Mutational analysis of a minibinder against super-infection exclusion protein B

The target was super-infection exclusion protein B from Gammaproteobacteria, and the sequence used may represent a single domain. The site examined comprised several helices and adjoining loops, with a mixture of aliphatic, aromatic and polar residues.

Target sequence: MGITALTSGTLLAIESISYMWNRVTDSIYSRKFKNSSLERLNKLDPSEKSVLREFYLQGQNSLKLPMDHPVVAGLINVGILQLIGQHGRRSVAGMLFSMKISDFVRENLTYDLLDLPNGEPSHQEIEFLKSNRPPFMNSIFREESLFNGW

Starting minibinder, 67 residues: SEEAKEILKKAVRRRNFFRELFLGLPPGYDPENPDELSPEQILDVIQTALNPAERKALRAAVEAAAQ

Here is the predicted structure of the unmutated complex.
């Protein structure tokens, strides 16, 4: 591995990310709505946490989630989740829409708020995470596996 | 710059670990080659594998290296 080439490429990539990150945070329009959403983060219930954890467990900035599921709809209503598309996709879990965690929420969303491990997860923490995923997520992944078999 | 690279390597390893364990997917991004990641991939890692304290540390390391 070339250390010199790594350093140059890494710096360019990191500077690009800083630029994109700053653009996202500068587009904040509704400060009052943002403050209300941030206060809500301290009152998340286990079902809400399980939905938000999926973004971290799957390593994805956006997920297709059932908009008419009460937990998901509630998170949209308080501004924690945002839709990123206008078109839904029919699935066994309902109509799935692409969603992301709001950028201002993500800036304040700690692992402790979501019951995610801050370091290397212990065995007990791993079993907790495995046992506490949203039930509809298994149905979505089973369906996606059939499509990816193409 | 070495600080930023180490933060990214740790984040990529964490992301790969969770994806393999919970999704059964093959290994994700290569943590030993962070310069092979696209800007979109790095943003993906930052937003899904770093907490706010780690994001702040990464931003500070990038700003120090950019001087």
């Amino acid at each position: 591995m070339g250390i010199t080439a790594l350093t140059s490429g890494t710096l360019l990539a990191i500077e690009s990310i800083s630029y994109m990150w700053n653009r996202v945070t500068d587009s904040i329009y509704s400060r009052k709505f943002k403050n209300s959403s941030l206060e809500r983060l301290n009152k998340l219930d286990p079902s809400e946490k399980s939905v938000l954890r999926e973004f971290y467990l799957q390593g994805q900035n956006s997920l297709k989630l059932p908009m008419d599921h009460p937990v998901v709809a509630g998170l949209i209503n308080v501004g924690i989740l945002q839709l990123i598309g206008q078109h839904g996709r029919r699935s066994v879990a309902g109509m799935l829409f692409s969603m992301k965690i709001s950028d201002f929420v993500r800036e304040n969303l700690t692992y402790d708020l979501l019951d995610l491990p801050n370091g290397e997860p212990s065995h007990q923490e791993i079993e907790f995470l495995k046992s506490n995923r949203p039930p509809f997520m298994n149905s979505i992944f089973r369906e996606e596996s059939l499509f990816n078999g193409w | 710059s070495e600080e930023a690279k180490e933060i990214l390597k740790k984040a990529v390893r964490r992301r790969n670990f969770f994806r393999e364990l919970f999704l059964g997917l093959p290994p994700g991004y290569d943590p030993e080659n962070p310069d092979e990641l696209s800007p979109e991939q790095i943003l993906d890692v930052i937003q899904t594998a770093l907490n706010p304290a780690e994001r702040k540390a990464l931003r500070a390391a990038v700003e120090a290296a950019a001087q």

All structures and binding outcomes described here were predicted by computation, and none was measured in an assay. Each variant was built on, and compared with, the best design available at that point, termed the template.

Variant 1. K5E reversed a charge in helix 1 of the binder, and G24P replaced a glycine in the following loop. The starting design could not be placed reliably on the target, so neither original residue had assignable contacts. The predicted verdict on binding was a large improvement, and the variant became the template. Pro24 lay against target Phe141 and Trp150, whereas Glu5 made no persistent contact. Proline may have stiffened the loop while offering a nonpolar surface to the aromatic rings, but the two mutations were not tested separately.

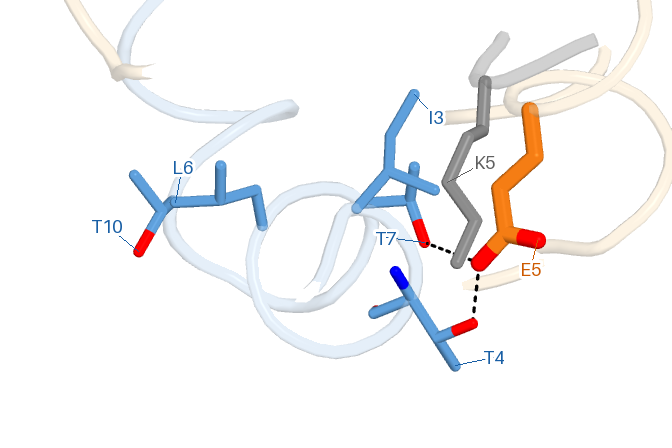
K5E near target Ile3, Leu6, Thr7 and Thr10, with the old side chain in gray, the new one in orange and target residues in blue. Dashes in these pictures mark polar contacts in a single prediction; the description keeps to bonds found in a majority of the models.

Variant 2. P52N replaced a helix 3 proline that rested on target Glu107, Asn108, Leu109 and Thr110. Once this mutation was made, the modelled interaction was severely undermined. No reliable binding geometry remained, and the template was retained. The rigid proline ring probably both fitted this surface and shaped the beginning of helix 3, roles poorly suited to a flexible, polar asparagine.

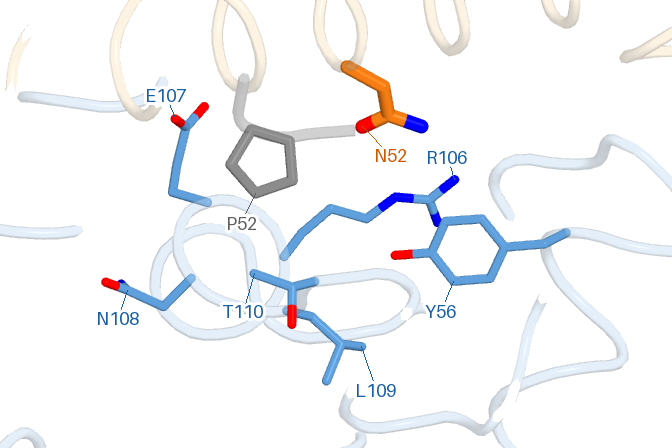
P52N, superimposed on the template pose, with target Arg106 through Thr110.

Variant 3. R15A and R19Y removed two arginines from helix 1. Arg15 had contacted target Gly59, and Arg19 had hydrogen-bonded to the backbone of target Gln58 and Gly59. The pair was predicted to be highly unfavorable for binding. The binder no longer had a well-defined position, and the variant was discarded. Arginine is well suited to donating hydrogen bonds to exposed backbone carbonyls, which may explain the loss, although each mutation's share was unresolved.

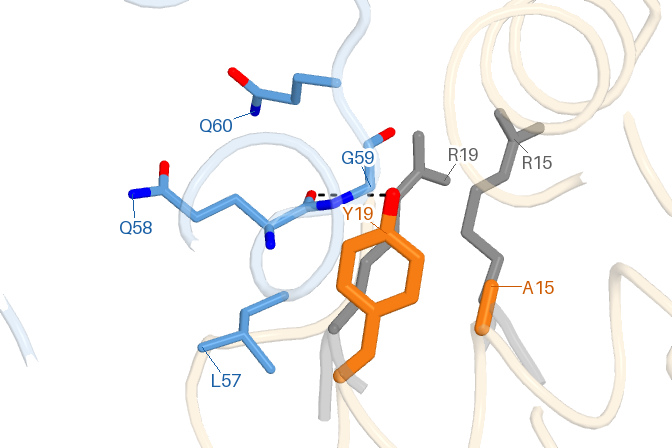
R15A and R19Y beside target Leu57, Gln58, Gly59 and Gln60.

Variant 4. R15L changed only the arginine lying against target Gly59. Carrying it, the binder was greatly impaired in computed binding relative to the template. Its placement again became uncertain, showing that a change at position 15 could alone disrupt the model. Leucine, like alanine, lacks the reach and charged tip of arginine, which this target loop appeared to require.

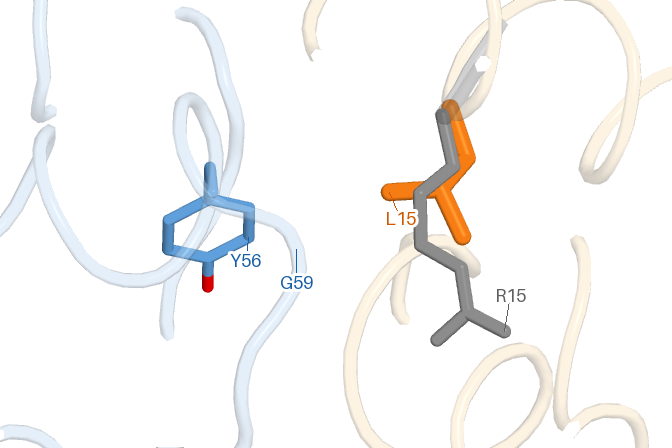
R15L with target Tyr56 and Gly59.

Variant 5. F18Y added a hydroxyl to a helix 1 ring that contacted target Leu57. Against the template, predicted binding was stronger, and the mutation was carried forward. Tyr18 kept the Leu57 contact and also reached target Pro121. No hydrogen bond to the target was seen for the hydroxyl, so the gain more likely came from extended packing.

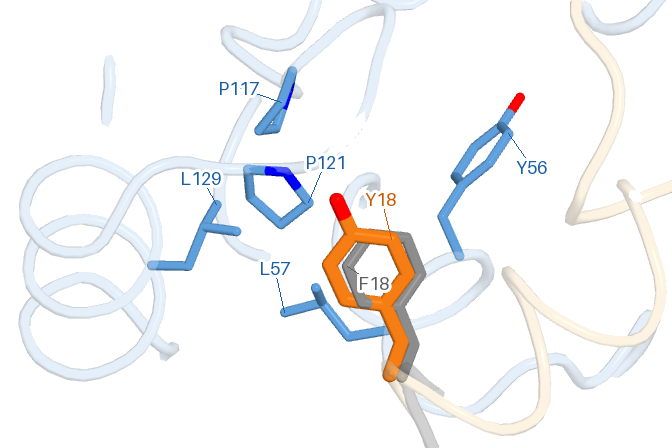
F18Y among target Tyr56, Leu57, Pro117, Pro121 and Leu129.

Variant 6. L50M altered the loop between helices 2 and 3, where Leu50 had no lasting contact with the target. Introduced into the binder, it improved the predicted affinity and was incorporated into the template. Met50 formed a hydrogen bond to target Tyr111 through its own backbone. The side chain's effect was therefore probably indirect, with unbranched methionine allowing the loop to settle into a better bonding geometry.

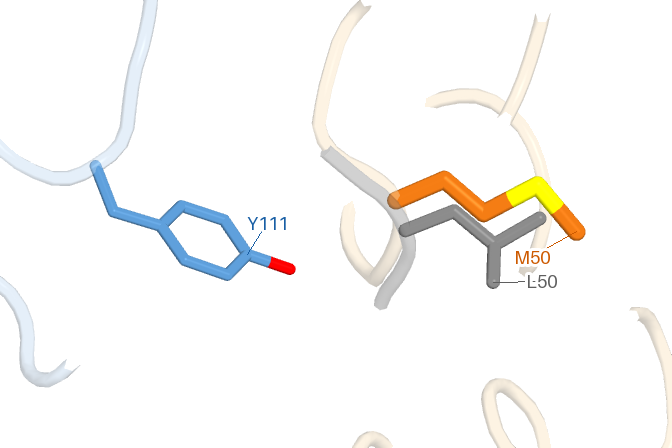
L50M next to target Tyr111.

Variant 7. R14F replaced a helix 1 arginine that both hydrogen-bonded to and lay against target Tyr111. The computed verdict was that binding worsened sharply. No dependable complex was obtained, and the mutation was dropped. Phenylalanine can pack against tyrosine but cannot reproduce the hydrogen bond, suggesting that packing alone was insufficient here.

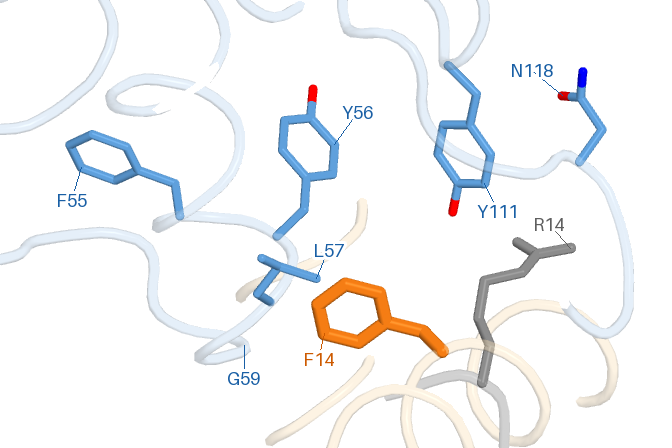
R14F with target Tyr56, Tyr111, Asn118 and nearby residues.

Variant 8. R14E reversed the charge of the same arginine, while A49V enlarged a loop residue whose backbone hydrogen-bonded to target Tyr111. With both in place, the predicted interaction was greatly weakened. The binder could not be positioned with confidence, and neither mutation was kept. Both affected partners of Tyr111, so disruption around that residue was a plausible cause, though it could not be assigned to either one.

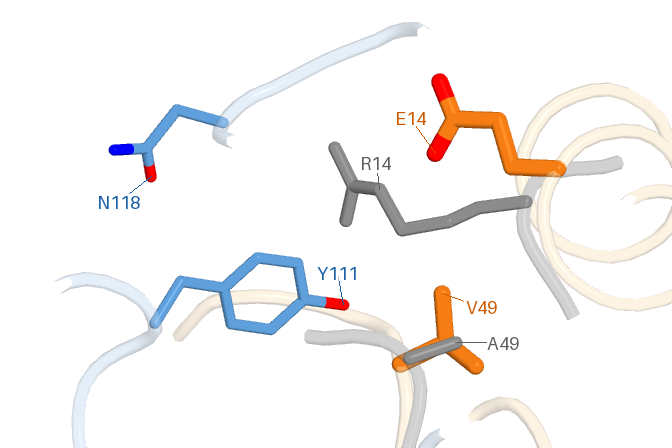
R14E and A49V with target Tyr111 and Asn118.

Variant 9. L25R placed a charge in the loop after helix 1, where Leu25 did not consistently touch the target. The mutation was approximately neutral for predicted binding, and the template stood. Arg25 lay against target Trp150. Arginine often pairs well with tryptophan, but this contact at the end of the target chain apparently brought little net benefit.

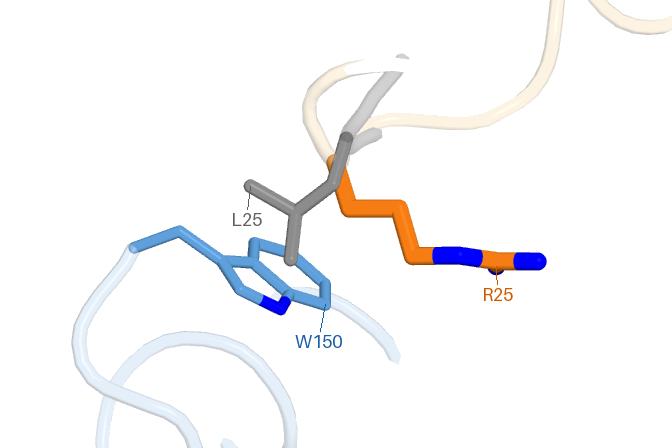
L25R beside target Trp150.

Variant 10. D44T replaced a helix 2 aspartate that contacted target Gln60 and hydrogen-bonded to the backbone of Asn61. With this mutation, the binder was impaired in modelled binding, and the template was kept. Thr44 touched and hydrogen-bonded to target Asn61. Binder Gln47 and Thr48 also gained interactions with Asn61, but lost their packing against target Arg106 and Phe55, respectively. Helix 2 thus seemed to have exchanged a broad set of contacts for a less useful cluster around one residue.

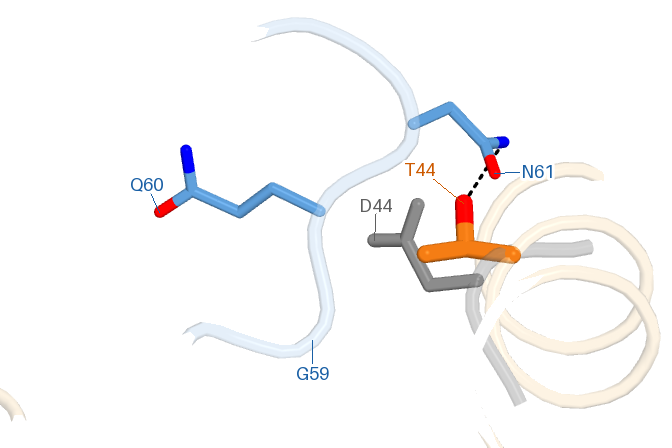
D44T with target Gly59, Gln60 and Asn61.

Variant 11. E5Q neutralized a helix 1 residue with no stable target partner, and L58A shortened a helix 3 residue resting on target Ile14. Compared with the template, predicted binding was roughly equivalent, and the variant was not adopted. Neither new residue engaged the target consistently, while binder Leu43 gained a contact with target Asn61. The packing of Leu58 appeared dispensable, unless the other changes offset its loss.

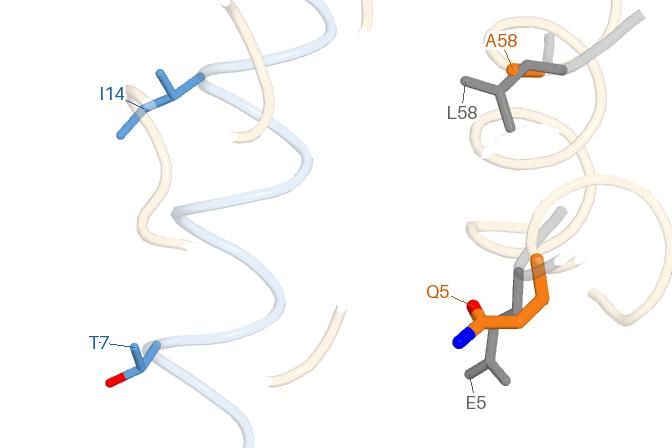
E5Q and L58A with target Thr7 and Ile14.

Variant 12. L25A shortened the loop leucine that had no regular target contact. In the binder, it compromised the expected affinity and was not retained. Ala25 touched target Trp150, as Arg25 had, so the contacts did not explain the difference. A longer side chain, whether leucine or arginine, may have supported the loop's own conformation.

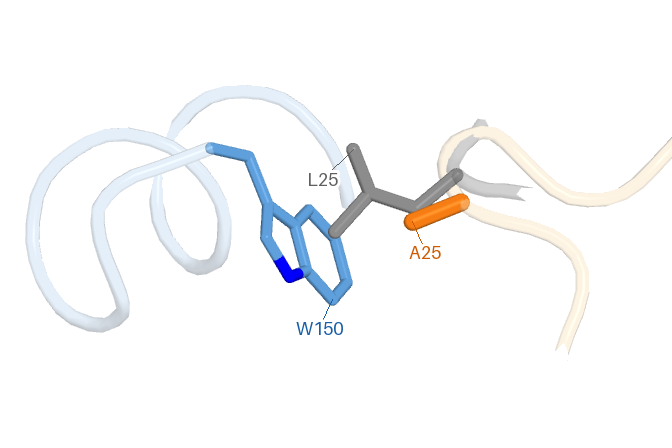
L25A beside target Trp150.

Variant 13. P24A removed the loop proline lying against target Phe141, and L37A shortened a loop residue without a persistent target contact. The predicted verdict was much poorer binding, and the template was unchanged. Neither alanine held a contact with the target. Binder Phe17 lost its packing against target Ile126, while binder Leu21 gained a contact with target Lys130. The result was consistent with a useful role for Pro24, but L37A might also have disturbed the binder's fold.

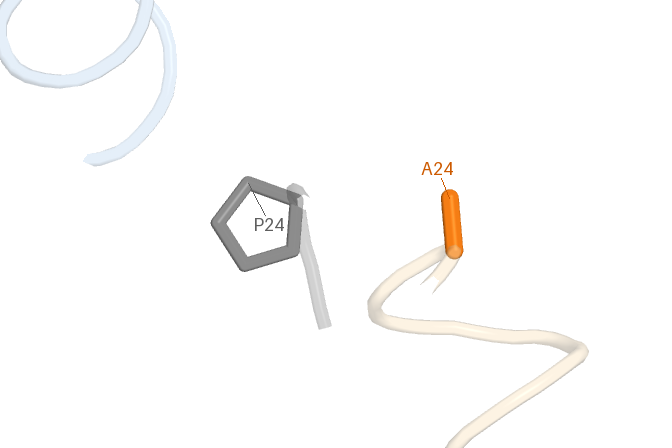
P24A, with the template superimposed on the variant's pose and no target residue near enough to be drawn.

Variant 14. A49V and M50L changed adjacent loop residues whose backbones both hydrogen-bonded to target Tyr111. Once they were made, the computed interaction was severely undermined, and the variant was set aside. Val49 kept its bond, but Leu50 only grazed Tyr111. Binder Arg19 exchanged packing against target Gly59 for a hydrogen bond to Gln60, and binder Thr48 gained a contact with target Asn61. Reversing the gain of variant 6 probably explained part of the decline, and the branched valine may have added strain.

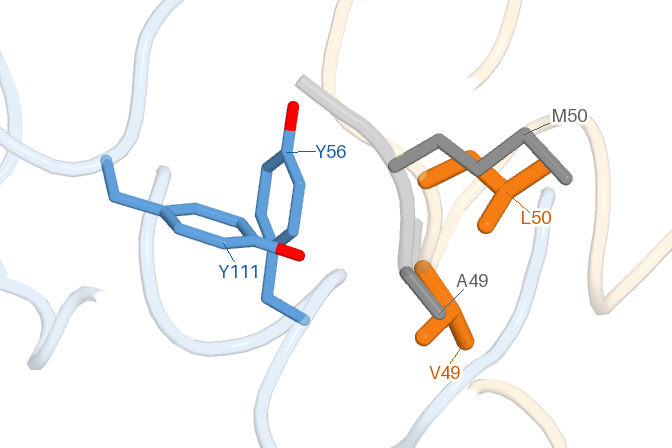
A49V and M50L with target Tyr56 and Tyr111.

Variant 15. D35Q changed a loop residue that lightly brushed target Ile3 and Leu6, and E54Y changed a helix 3 residue in marginal contact with target Tyr111. The combination was predicted to be strongly unfavorable for binding and was not kept. No trustworthy bound arrangement emerged. Such slight contacts did not account for the loss, and one or both acidic residues may instead have stabilized the binder itself.

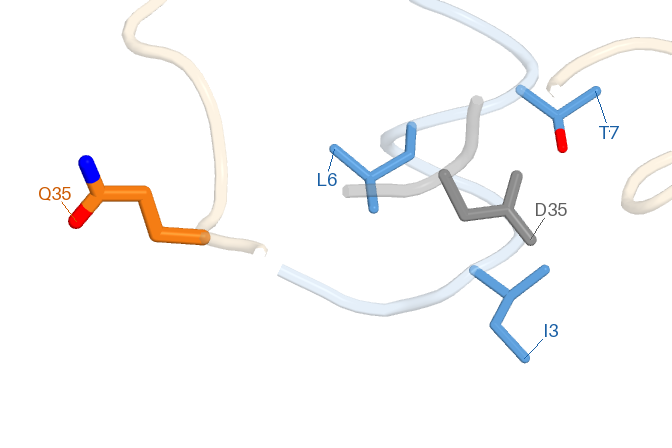
D35Q, superimposed on the template pose, with target Ile3, Leu6 and Thr7.

Variant 16. E36W replaced a loop residue with no sustained target contact. Q47T shortened a helix 2 residue that lay against target Asn61 and Arg106 and bonded to Arg106 through its own backbone. Carrying both, the binder was predicted to bind less well than the template, which was retained. Trp36 reached target Gly9, and Thr47 kept the earlier contacts while adding a hydrogen bond to Asn61. Binder Ile42 and Leu43 gained contacts with target Ala13 and Asn61, respectively. These additions did not explain the decline, although an exposed tryptophan or threonine's low helix propensity might have carried a cost.

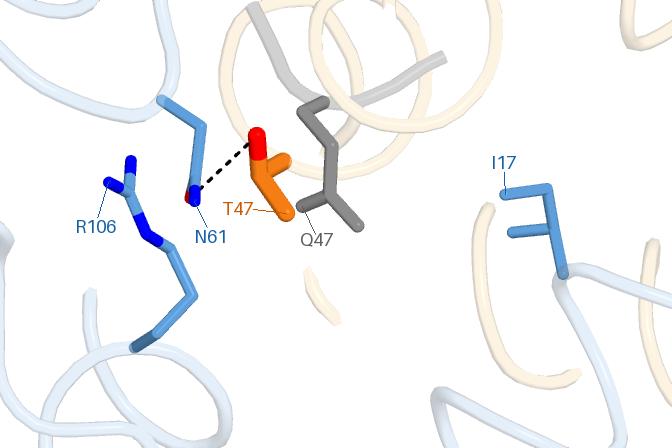
Q47T with target Ile17, Asn61 and Arg106.

The best design was variant 6, which combined K5E, F18Y, G24P and L50M. It was predicted to bind far better than the starting design, and its interface was modelled with confidence.

Final sequence: SEEAEEILKKAVRRRNFYRELFLPLPPGYDPENPDELSPEQILDVIQTAMNPAERKALRAAVEAAAQ

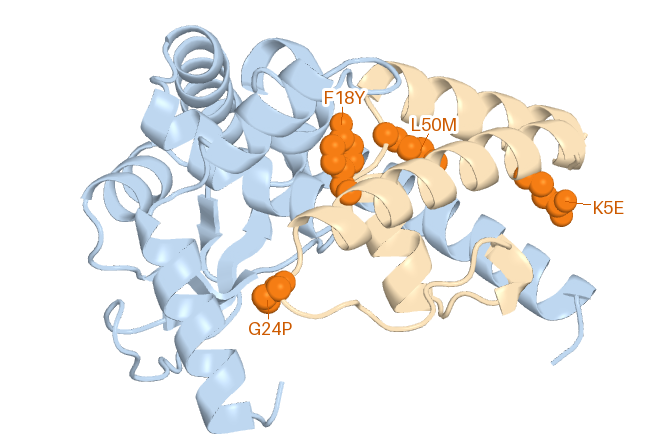
The whole final complex, with the target in pale blue, the binder in pale orange and side chains differing from the start as orange spheres.

Overall, the predictions favored a binder that engaged target Tyr111 and the Gln58 to Asn61 segment through hydrogen bonds. Tyr111 was best served by binder Arg14 and the loop comprising Ala49, Met50 and Asn51, with methionine preferred over leucine at position 50. The Gln58 to Asn61 segment favored long hydrogen-bond donors at binder Arg15 and Arg19 and a short acceptor at Asp44, all bonding to the target backbone.

Around these polar contacts, the predictions favored rings: binder Tyr18 against target Leu57 and Pro121, Pro52 against target Glu107 and Leu109, and probably Pro24 against target Phe141. Further nonpolar packing, not tested by mutation, came from binder Phe17, Leu21 and Phe22 on the target helix bearing Ile126 and Leu129, and from binder Leu43, Ile46 and Val62 on the target's N-terminal helix. The predictions argued against hydrophobic replacements for Arg14 or Arg15, threonine at position 44, alanine at position 25, loss of either interface proline, and the D35Q and E54Y pair. Added contacts alone, including those to target Trp150, were not a reliable route to stronger predicted binding.